# Shaping a nanobody for an RNA methyltransferase

An exposed strand edge needs hydrogen-bond partners, a protruding leucine needs nonpolar cover, and the charged side chains around them need water or opposite charges. A binder must reconcile these demands at this site on the 16S rRNA (guanine966-N2)-methyltransferase from Halobacteroidaceae. All structures and outcomes here are computed rather than measured.

Target: MRIIAGKDKGRRLNRRDGQDVRPTSDRTKEALFNILGSEIVGVRFLDLFAGFGGIGLEALSRGAYETVFVDKSEENIKIVEENIEMLGYEDKSKVVTADVLESLGLLRGNFDLIFMDPPYKQEHLYQATLKEIEKYKLLHPTGIIIMEHHSEAELDLASEYDIIKERDYGNAALTLVKRSE

Starting nanobody: QVQLVESGGGSVQAGGSLRLSCAASGRTSDILAYAWFRQAPGKERENVAVIFVPGGRTYYAESVKGRFTISRDNAKNTVYLQMNSLKPEDTAVYYCAAESRGSGNPRPRHYTLYWGQGTQVTVSS

Predicted complex (target, then binder):
């Protein structure tokens, strides 16, 4: 796993090779950030179910103002912190060790971009997380939520959100939504 | 680094009231928010109410809005949950939680949730 573009292009990230951690492929990560384009510059980014922090760190490399990383695994969070230190993003990062659904109500402010990649086998987490984001008003009115999911997943999106883009990359897919007017 | 102790749970008839307290001790100066969660048998733990330390802003779950009030005594590091018009579906173990700094290096900013032991609330019809 590596940073694809921006200030840290080509830098390798620390990771654990584990059976239960699925890293976002370099192709999927590149596709996401191509879709986002210059909208990443200066944003406050929320990386939910962060794993090793690959998406949130790519956002910082491409010009995000700040990334908040949330993951319940202390082991994953230690790797996120190592990667933050290696790339020099300590002052642009906030790290939260907590269950995502338990943490969302205690986050401060709102976000321009929110990414979620829950375990594929826990499909209920997509709708549950969307409901919590809306409940606590975590998304900026012009913000975008990005969901990475299995391409065959049948996501039950809350009526508060409209799909603005869907892309399929074999076994993985990206769905981008914004808050309905 | 932060210890939370709940009190005030018990049994009450539907329509009644209870007041839960949560005393915080330890490194309380870094607490960003307090919350009350509850867990009914066989259900996931859910956030009921939040109070942010700066400014005192609050949030409530829709199921308790207008009936429950979270408040804080700034001088005593104590958070309260006033529960009025209680219903049988409010029966649960209630947990106090606080978001505060973890024990590591101050950079990057690292936060975690600290939890109390829980207090049982039982509402009979």
């Amino acid at each position: 796993m590596r940073i694809i573009a921006g200030k840290d292009k080509g830098r390798r990230l620390n990771r654990r090779d584990g059976q239960d951690v699925r890293p976002t492929s370099d192709r999927t990560k590149e596709a996401l950030f191509n879709i986002l384009g210059s909208e990443i510059v200066g944003v406050r980014f929320l990386d939910l179910f962060a794993g090793f922090g690959g998406i949130g760190l790519e956002a910082l490399s491409r010009g995000a103002y700040e990334t908040v990383f949330v993951d319940k695994s202390e082991e994953n969070i230690k790797i996120v912190e190592e990667n933050i230190e290696m790339l020099g993003y300590e002052d642009k990062s906030k790290v939260v060790t907590a269950d995502v659904l338990e943490s969302l109500g205690l986050l401060r402010g709102n976000f321009d971009l929110i990414f979620m990649d829950p375990p594929y086998k826990q499909e209920h987490l997509y709708q549950a997380t969307l409901k919590e984001i809306e409940k606590y008003k975590l998304l900026h009115p012009t913000g975008i939520i990005i969901m990475e999911h299995h391409s065959e997943a049948e996501l039950d999106l809350a009526s508060e959100y409209d799909i603005i883009k869907e892309r399929d990359y074999g076994n993985a897919a990206l769905t981008l939504v914004k808050r309905s007017e | 680094q932060v210890q939370l102790v709940e009190s005030g749970g018990g049994s009450v008839q539907a329509g009644g009231s209870l007041r839960l307290s949560c005393a915080a001790s330890g490194r309380t100066s870094d607490i960003l928010a307090y919350a009350w969660f509850r867990q009914a048998p066989g259900k996931e733990r859910e956030n009921v109410a939040v109070i942010f330390v700066p400014g005192g802003r609050t949030y409530y779950a829709e199921s308790v809005k207008g009936r429950f009030t979270i408040s804080r005594d700034n001088a005593k590091n104590t958070v309260y949950l006033q529960m009025n018009s209680l219903k049988p579906e409010d029966t649960a173990v209630y947990y106090c939680a606080a978001e505060s700094r973890g024990s590591g290096n101050p950079r990057p900013r690292h936060y975690t949730l600290y939890w109390g032991q829980g207090t049982q609330v039982t509402v009979s019809s």

Numbering runs sequentially along each chain, without an antibody scheme. At the start, the binder's CDR3 pairs its backbone with target V95 and T97, CDR2 reaches target L106, R108 and Y136, and the framework meets target E102 and Y136. Each trial changes the template, meaning the best design so far.

## Trial 1: G55D and E99L

What happens when CDR2's G55, which has no steady contact, becomes aspartate, and CDR3's E99, which lies against target L106, becomes leucine?

Predicted binding is improved, and both changes enter the template. D55 forms a salt bridge with target R108, while L99 keeps the contact with target L106. Pairing a charge and removing an acid from a greasy surface could each help, but the trial does not separate them.

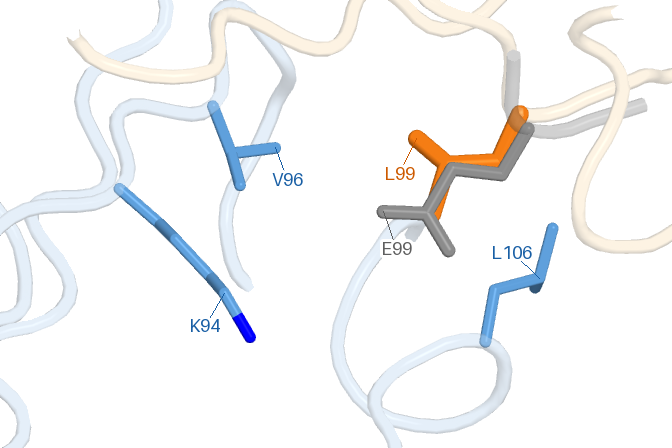
E99L beside target K94, V96 and L106, with the old side chain gray, the new one orange and target residues blue. The close-ups each come from a single predicted structure, whose polar contacts are dashed; some don't hold up in repeat predictions, and the text doesn't count them.

## Trial 2: A33L and Y111F

CDR1's A33 touches target L106, while CDR3's Y111 rests on target K94 and V96 and pairs with the strand. How do leucine and phenylalanine fare in their places?

The variant scores far below the template. F111 keeps the backbone bonds but loses the packing. L33 still touches target L106, yet binder A35 and V50 no longer do, suggesting that the larger residue crowds its neighbors.

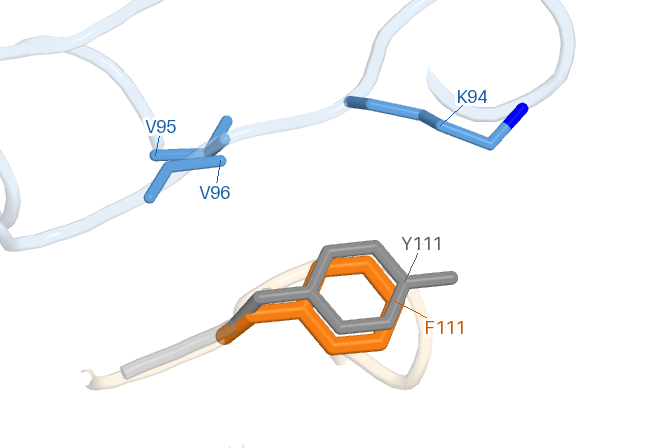
Y111F with target K94, V95 and V96.

## Trial 3: H110D and Y111T

In CDR3, H110 hydrogen-bonds to target E81 and T97, and Y111 lies along the target strand. What follows from making them aspartate and threonine?

The result is a poorer predicted binder. D110 loses both hydrogen bonds and puts a negative charge near target E81, a likely source of repulsion. T111 preserves the strand pairing but gives up the ring's packing, which may add to the cost.

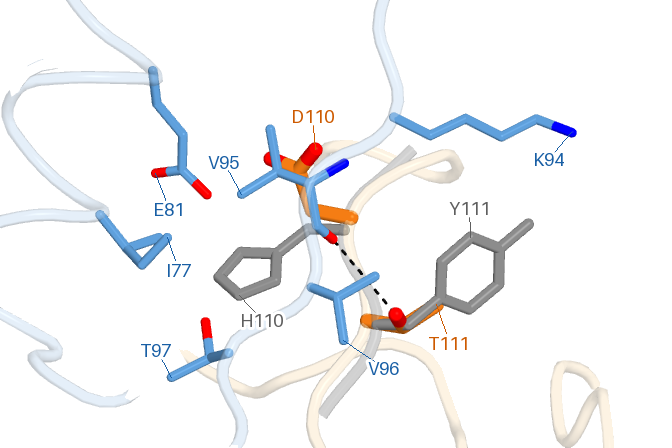
H110D and Y111T among target I77, E81 and K94 through T97.

## Trial 4: P108I and R109K

CDR3's P108 sits against target I84, E90 and S93, and its neighbor R109 pairs with the backbone of target V95. What do isoleucine and lysine do here?

They are predicted to boost binding, and both are carried forward. I108 contacts target E81, I84 and E90, while K109 keeps the backbone bond and adds packing against target K94. Binder T112 also gains a hydrogen bond to the backbone of target T97, so the loop may sit more snugly.

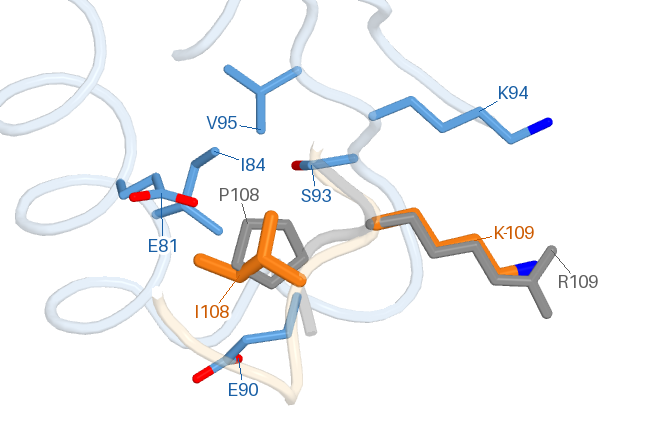
P108I and R109K near target E81, I84, E90, K94 and V95.

## Trial 5: D55Y and L99Y

What if tyrosines replace both binder D55, the salt-bridge partner of target R108, and binder L99, which covers target L106?

Predicted binding is essentially unchanged, so the template stays. The salt bridge disappears, and binder A33, A35 and F37 lose touch with target L106. Y99 spans target V96 and L106, however, and the backbone of binder V53 bonds to target R108, perhaps offsetting the losses.

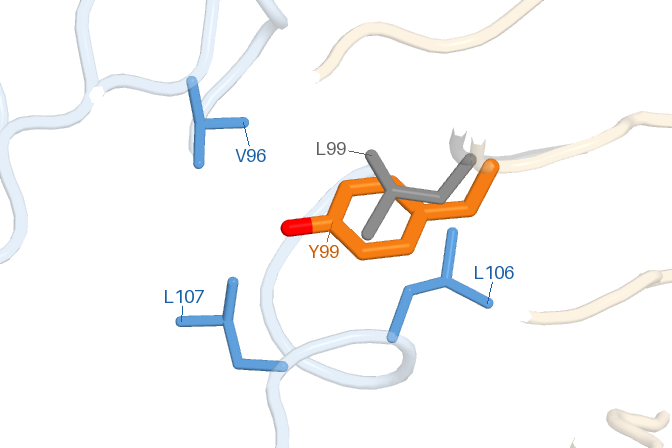
L99Y alongside target V96, L106 and L107.

## Trial 6: L99M and Y111M

In CDR3, L99 meets target L106 and Y111 pairs with target V95 and T97. How does methionine serve at both positions?

It scores about level with the template and is not adopted. M99 touches target V96, S103 and L106, and M111 retains both backbone bonds. The main chain at binder position 111 seems to matter more than the aromatic ring.

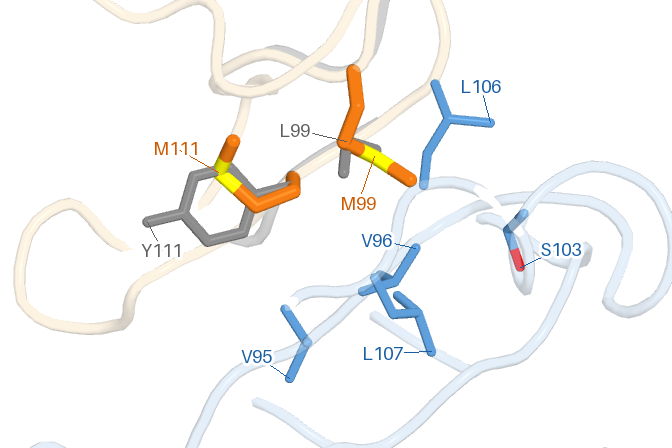
L99M and Y111M with target V95, V96, S103, L106 and L107.

## Trial 7: P54S and S100G

CDR2's P54 only grazes target R108, and CDR3's S100 has no lasting contact. What comes of changing them to serine and glycine?

This is a better predicted binder, and it becomes the template. Neither new residue holds a target contact, and the only addition is binder I108 against target V95. The contacts do not readily explain the gain, though freer loops might settle more easily.

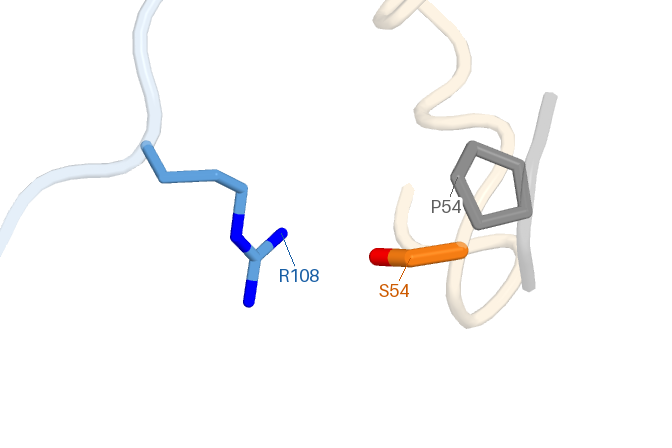
P54S and target R108.

## Trial 8: A33R and G104S

What is the effect of arginine at CDR1's A33, which abuts target L106, together with serine at CDR3's G104, which brushes target E81?

Predicted binding is reduced. R33 bonds to the backbone of target L106 but brings positive charge near target R108, and binder A35 and F52 lose their hold on that leucine. S104 has no steady contact. Crowding and repulsion at position 33 are plausible causes, with the crowding echoing A33L.

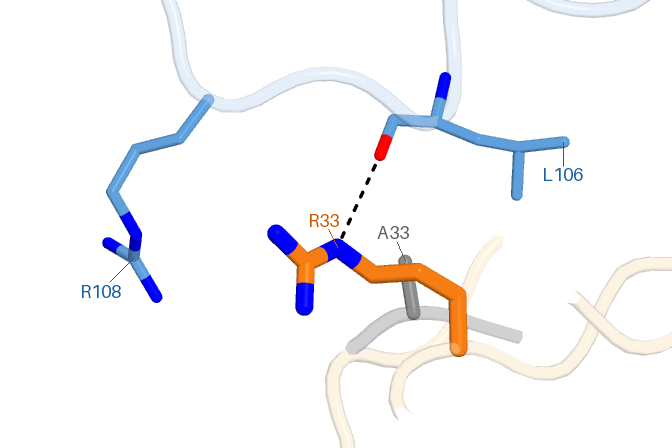
A33R next to target L106 and R108.

## Trial 9: V50Y and Y59F

In CDR2, V50 lightly touches target G105 and L106, and Y59 leans on target Y136. How does the design respond to tyrosine and phenylalanine there?

It scores below the template despite new contacts. Y50 bonds to the backbone of target G105 and presses on L106 and Y136, while F59 meets target K135 and Y136. Binder A35 and F37 lose contact with target L106, so the added bulk may displace useful packing.

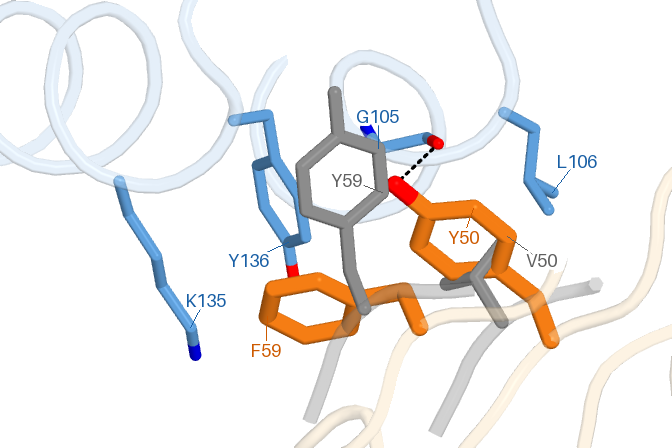
V50Y and Y59F among target G105, L106, K135 and Y136.

## Trial 10: K109S and L113V

CDR3's K109 lies along target K94 and V95, and its L113 contacts target A98, E102 and S103. Does shortening both matter?

The prediction hardly moves, and the template is kept. S109 makes the same contacts as lysine, suggesting that the positive charge is dispensable. V113 retains only target S103, so a smaller nonpolar residue appears tolerable.

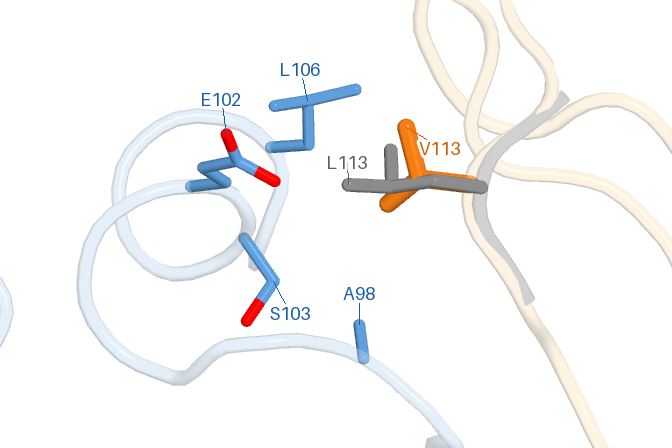
L113V with target A98, E102, S103 and L106.

## Trial 11: F52L and Y59W

What happens in CDR2 if F52, spread over target L106, L107 and R108, shrinks to leucine while Y59, against target Y136, grows to tryptophan?

Predicted binding stays about the same, and neither change is kept. L52 only skims the target's two leucines, whereas W59 covers target K135 and Y136 and bonds to the lysine's backbone. The loss and gain may cancel.

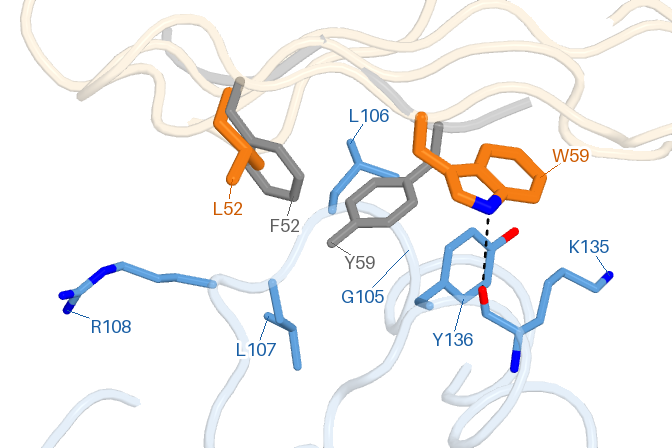
F52L and Y59W near target G105 through R108, K135 and Y136.

## Trial 12: G104A and I108P

In CDR3, G104 grazes target E81, and I108 contacts target E81, I84, E90 and V95. Where do alanine and a return to proline leave the design?

They leave it roughly even with the template, which stays. A104 has no steady contact, P108 resumes its original packing, and binder R107 switches its salt bridge from target E85 to D91. Isoleucine therefore does not look essential in this setting.

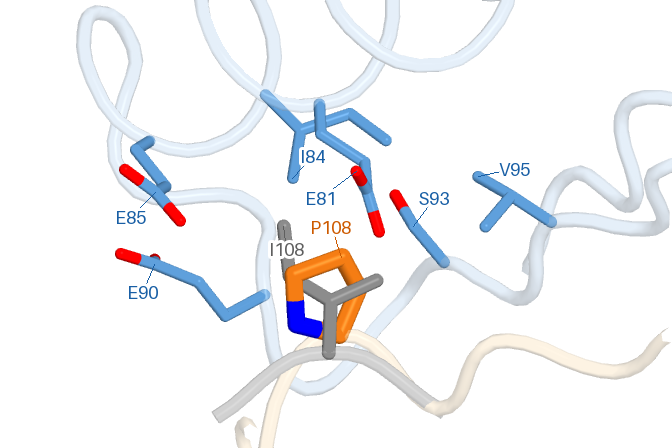
I108P among target E81, I84, E85, E90, S93 and V95.

## Trial 13: R57I and Y111F

CDR2's R57 sits near the like-charged target R108, while CDR3's Y111 touches target K94 and pairs with the strand. What do isoleucine and phenylalanine bring?

Predicted binding is effectively unchanged, as is the template. I57 removes the close positive pair and scarcely reaches target R108, and F111 keeps its backbone bonds. Tolerance of Y111F here points toward A33L as the main problem in trial 2.

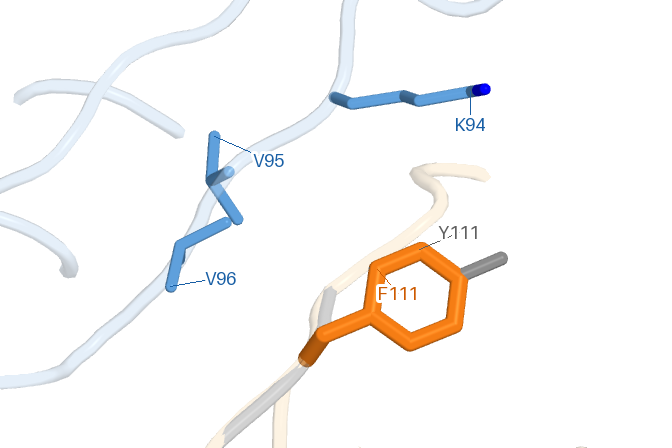
Y111F beside target K94, V95 and V96.

## Trial 14: Y59F and G104E

What results when binder Y59, against target Y136, loses its hydroxyl and binder G104, just reaching target E81, becomes glutamate?

The variant scores about the same as the template and is set aside. F59 keeps only faint contact with target Y136. E104 makes no steady contact, which may explain why an acid is tolerated here more readily than at binder position 110.

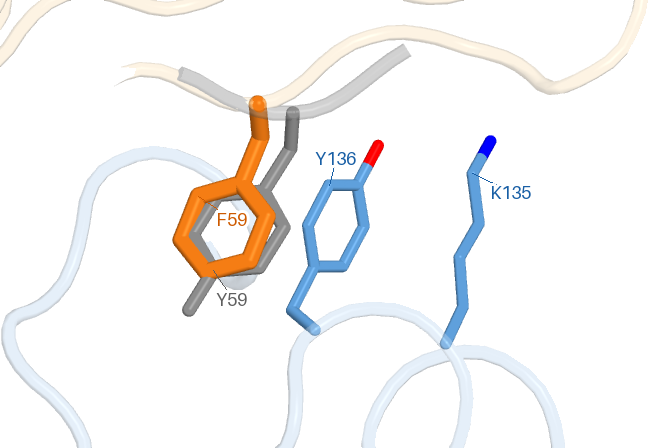
Y59F with target K135 and Y136.

## Trial 15: Y111F and L113D

CDR3's Y111 follows the target strand at K94, V95 and T97, and its L113 nestles against target A98, E102 and S103. How do phenylalanine and aspartate compare?

They are predicted to diminish binding sharply. No reliable bound arrangement emerges, so new contacts cannot be assigned. Since Y111F is tolerated in trial 13, the likelier cause is D113, which would replace nonpolar packing with a partly buried acid near target E102.

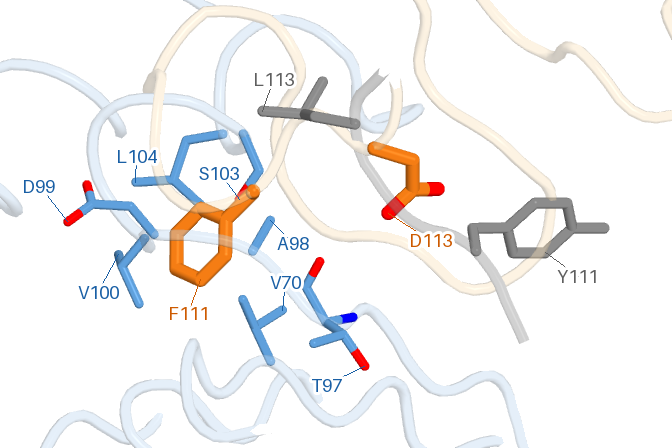
Y111F and L113D laid onto the template's pose, near target T97, A98, D99, V100 and S103.

## Trial 16: F52R and R57P

What if CDR2's F52, covering target L106 through R108, becomes arginine, while binder R57, close to target R108, becomes proline?

Predicted binding shows no clear change, and the template stands. R52 bonds to the backbone of target L106 and lies against target R108, while P57 has no steady contact. One close pair of positive charges replaces another, and the hydrogen bond may make up for lost packing.

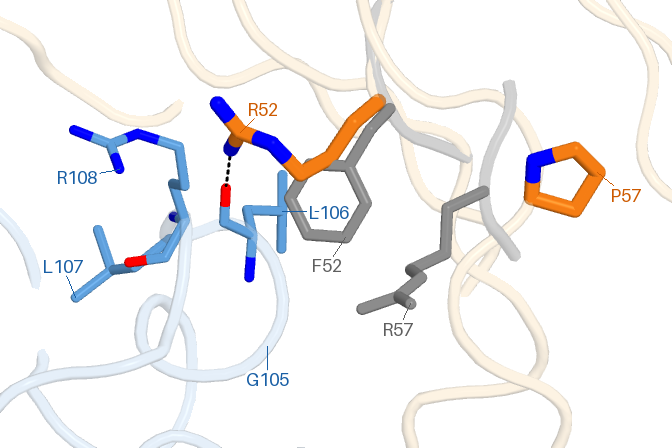
F52R and R57P with target G105, L106, L107 and R108.

## The resulting design

The best design comes from trial 7 and carries P54S, G55D, E99L, S100G, P108I and R109K. It is a far better predicted binder than the start, with a confidently modelled interface.

Final sequence: QVQLVESGGGSVQAGGSLRLSCAASGRTSDILAYAWFRQAPGKERENVAVIFVSDGRTYYAESVKGRFTISRDNAKNTVYLQMNSLKPEDTAVYYCAALGRGSGNPRIKHYTLYWGQGTQVTVSS

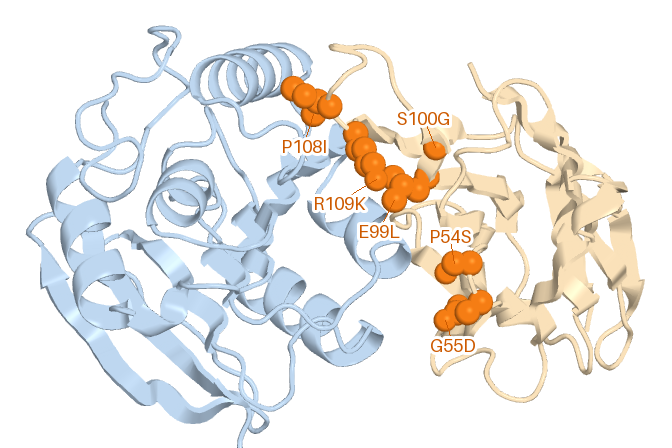
The whole final complex, with the target pale blue, the binder pale orange and side chains that differ from the start as orange spheres.

## What does this target want from a binder?

The predictions favor a CDR3 whose positions 109 and 111 pair their backbones with target V95 and T97, with some freedom in their side chains. Between them, histidine at binder position 110 supplies hydrogen bonds to target E81 and T97. Nonpolar residues suit the flanks: isoleucine or proline at binder position 108, and leucine or valine at 113.

Around target L106, the favored arrangement combines small binder residues A33 and A35 with F37, F52 and an uncharged, largely nonpolar side chain at 99. At the rim, binder D55, R45 and R107 pair with target R108, E102 and E85, respectively, and binder N47 and an aromatic residue at 59 meet target Y136. Binder F52 and D55 can each be replaced alongside a second change without a clear predicted cost.

Because the changes come in pairs, single-residue lessons remain inferences. With that caution, the predictions favor avoiding acids at binder positions 110 and 113, and avoiding bulk at 33 and 50, where even a new hydrogen bond accompanies lost packing around target L106.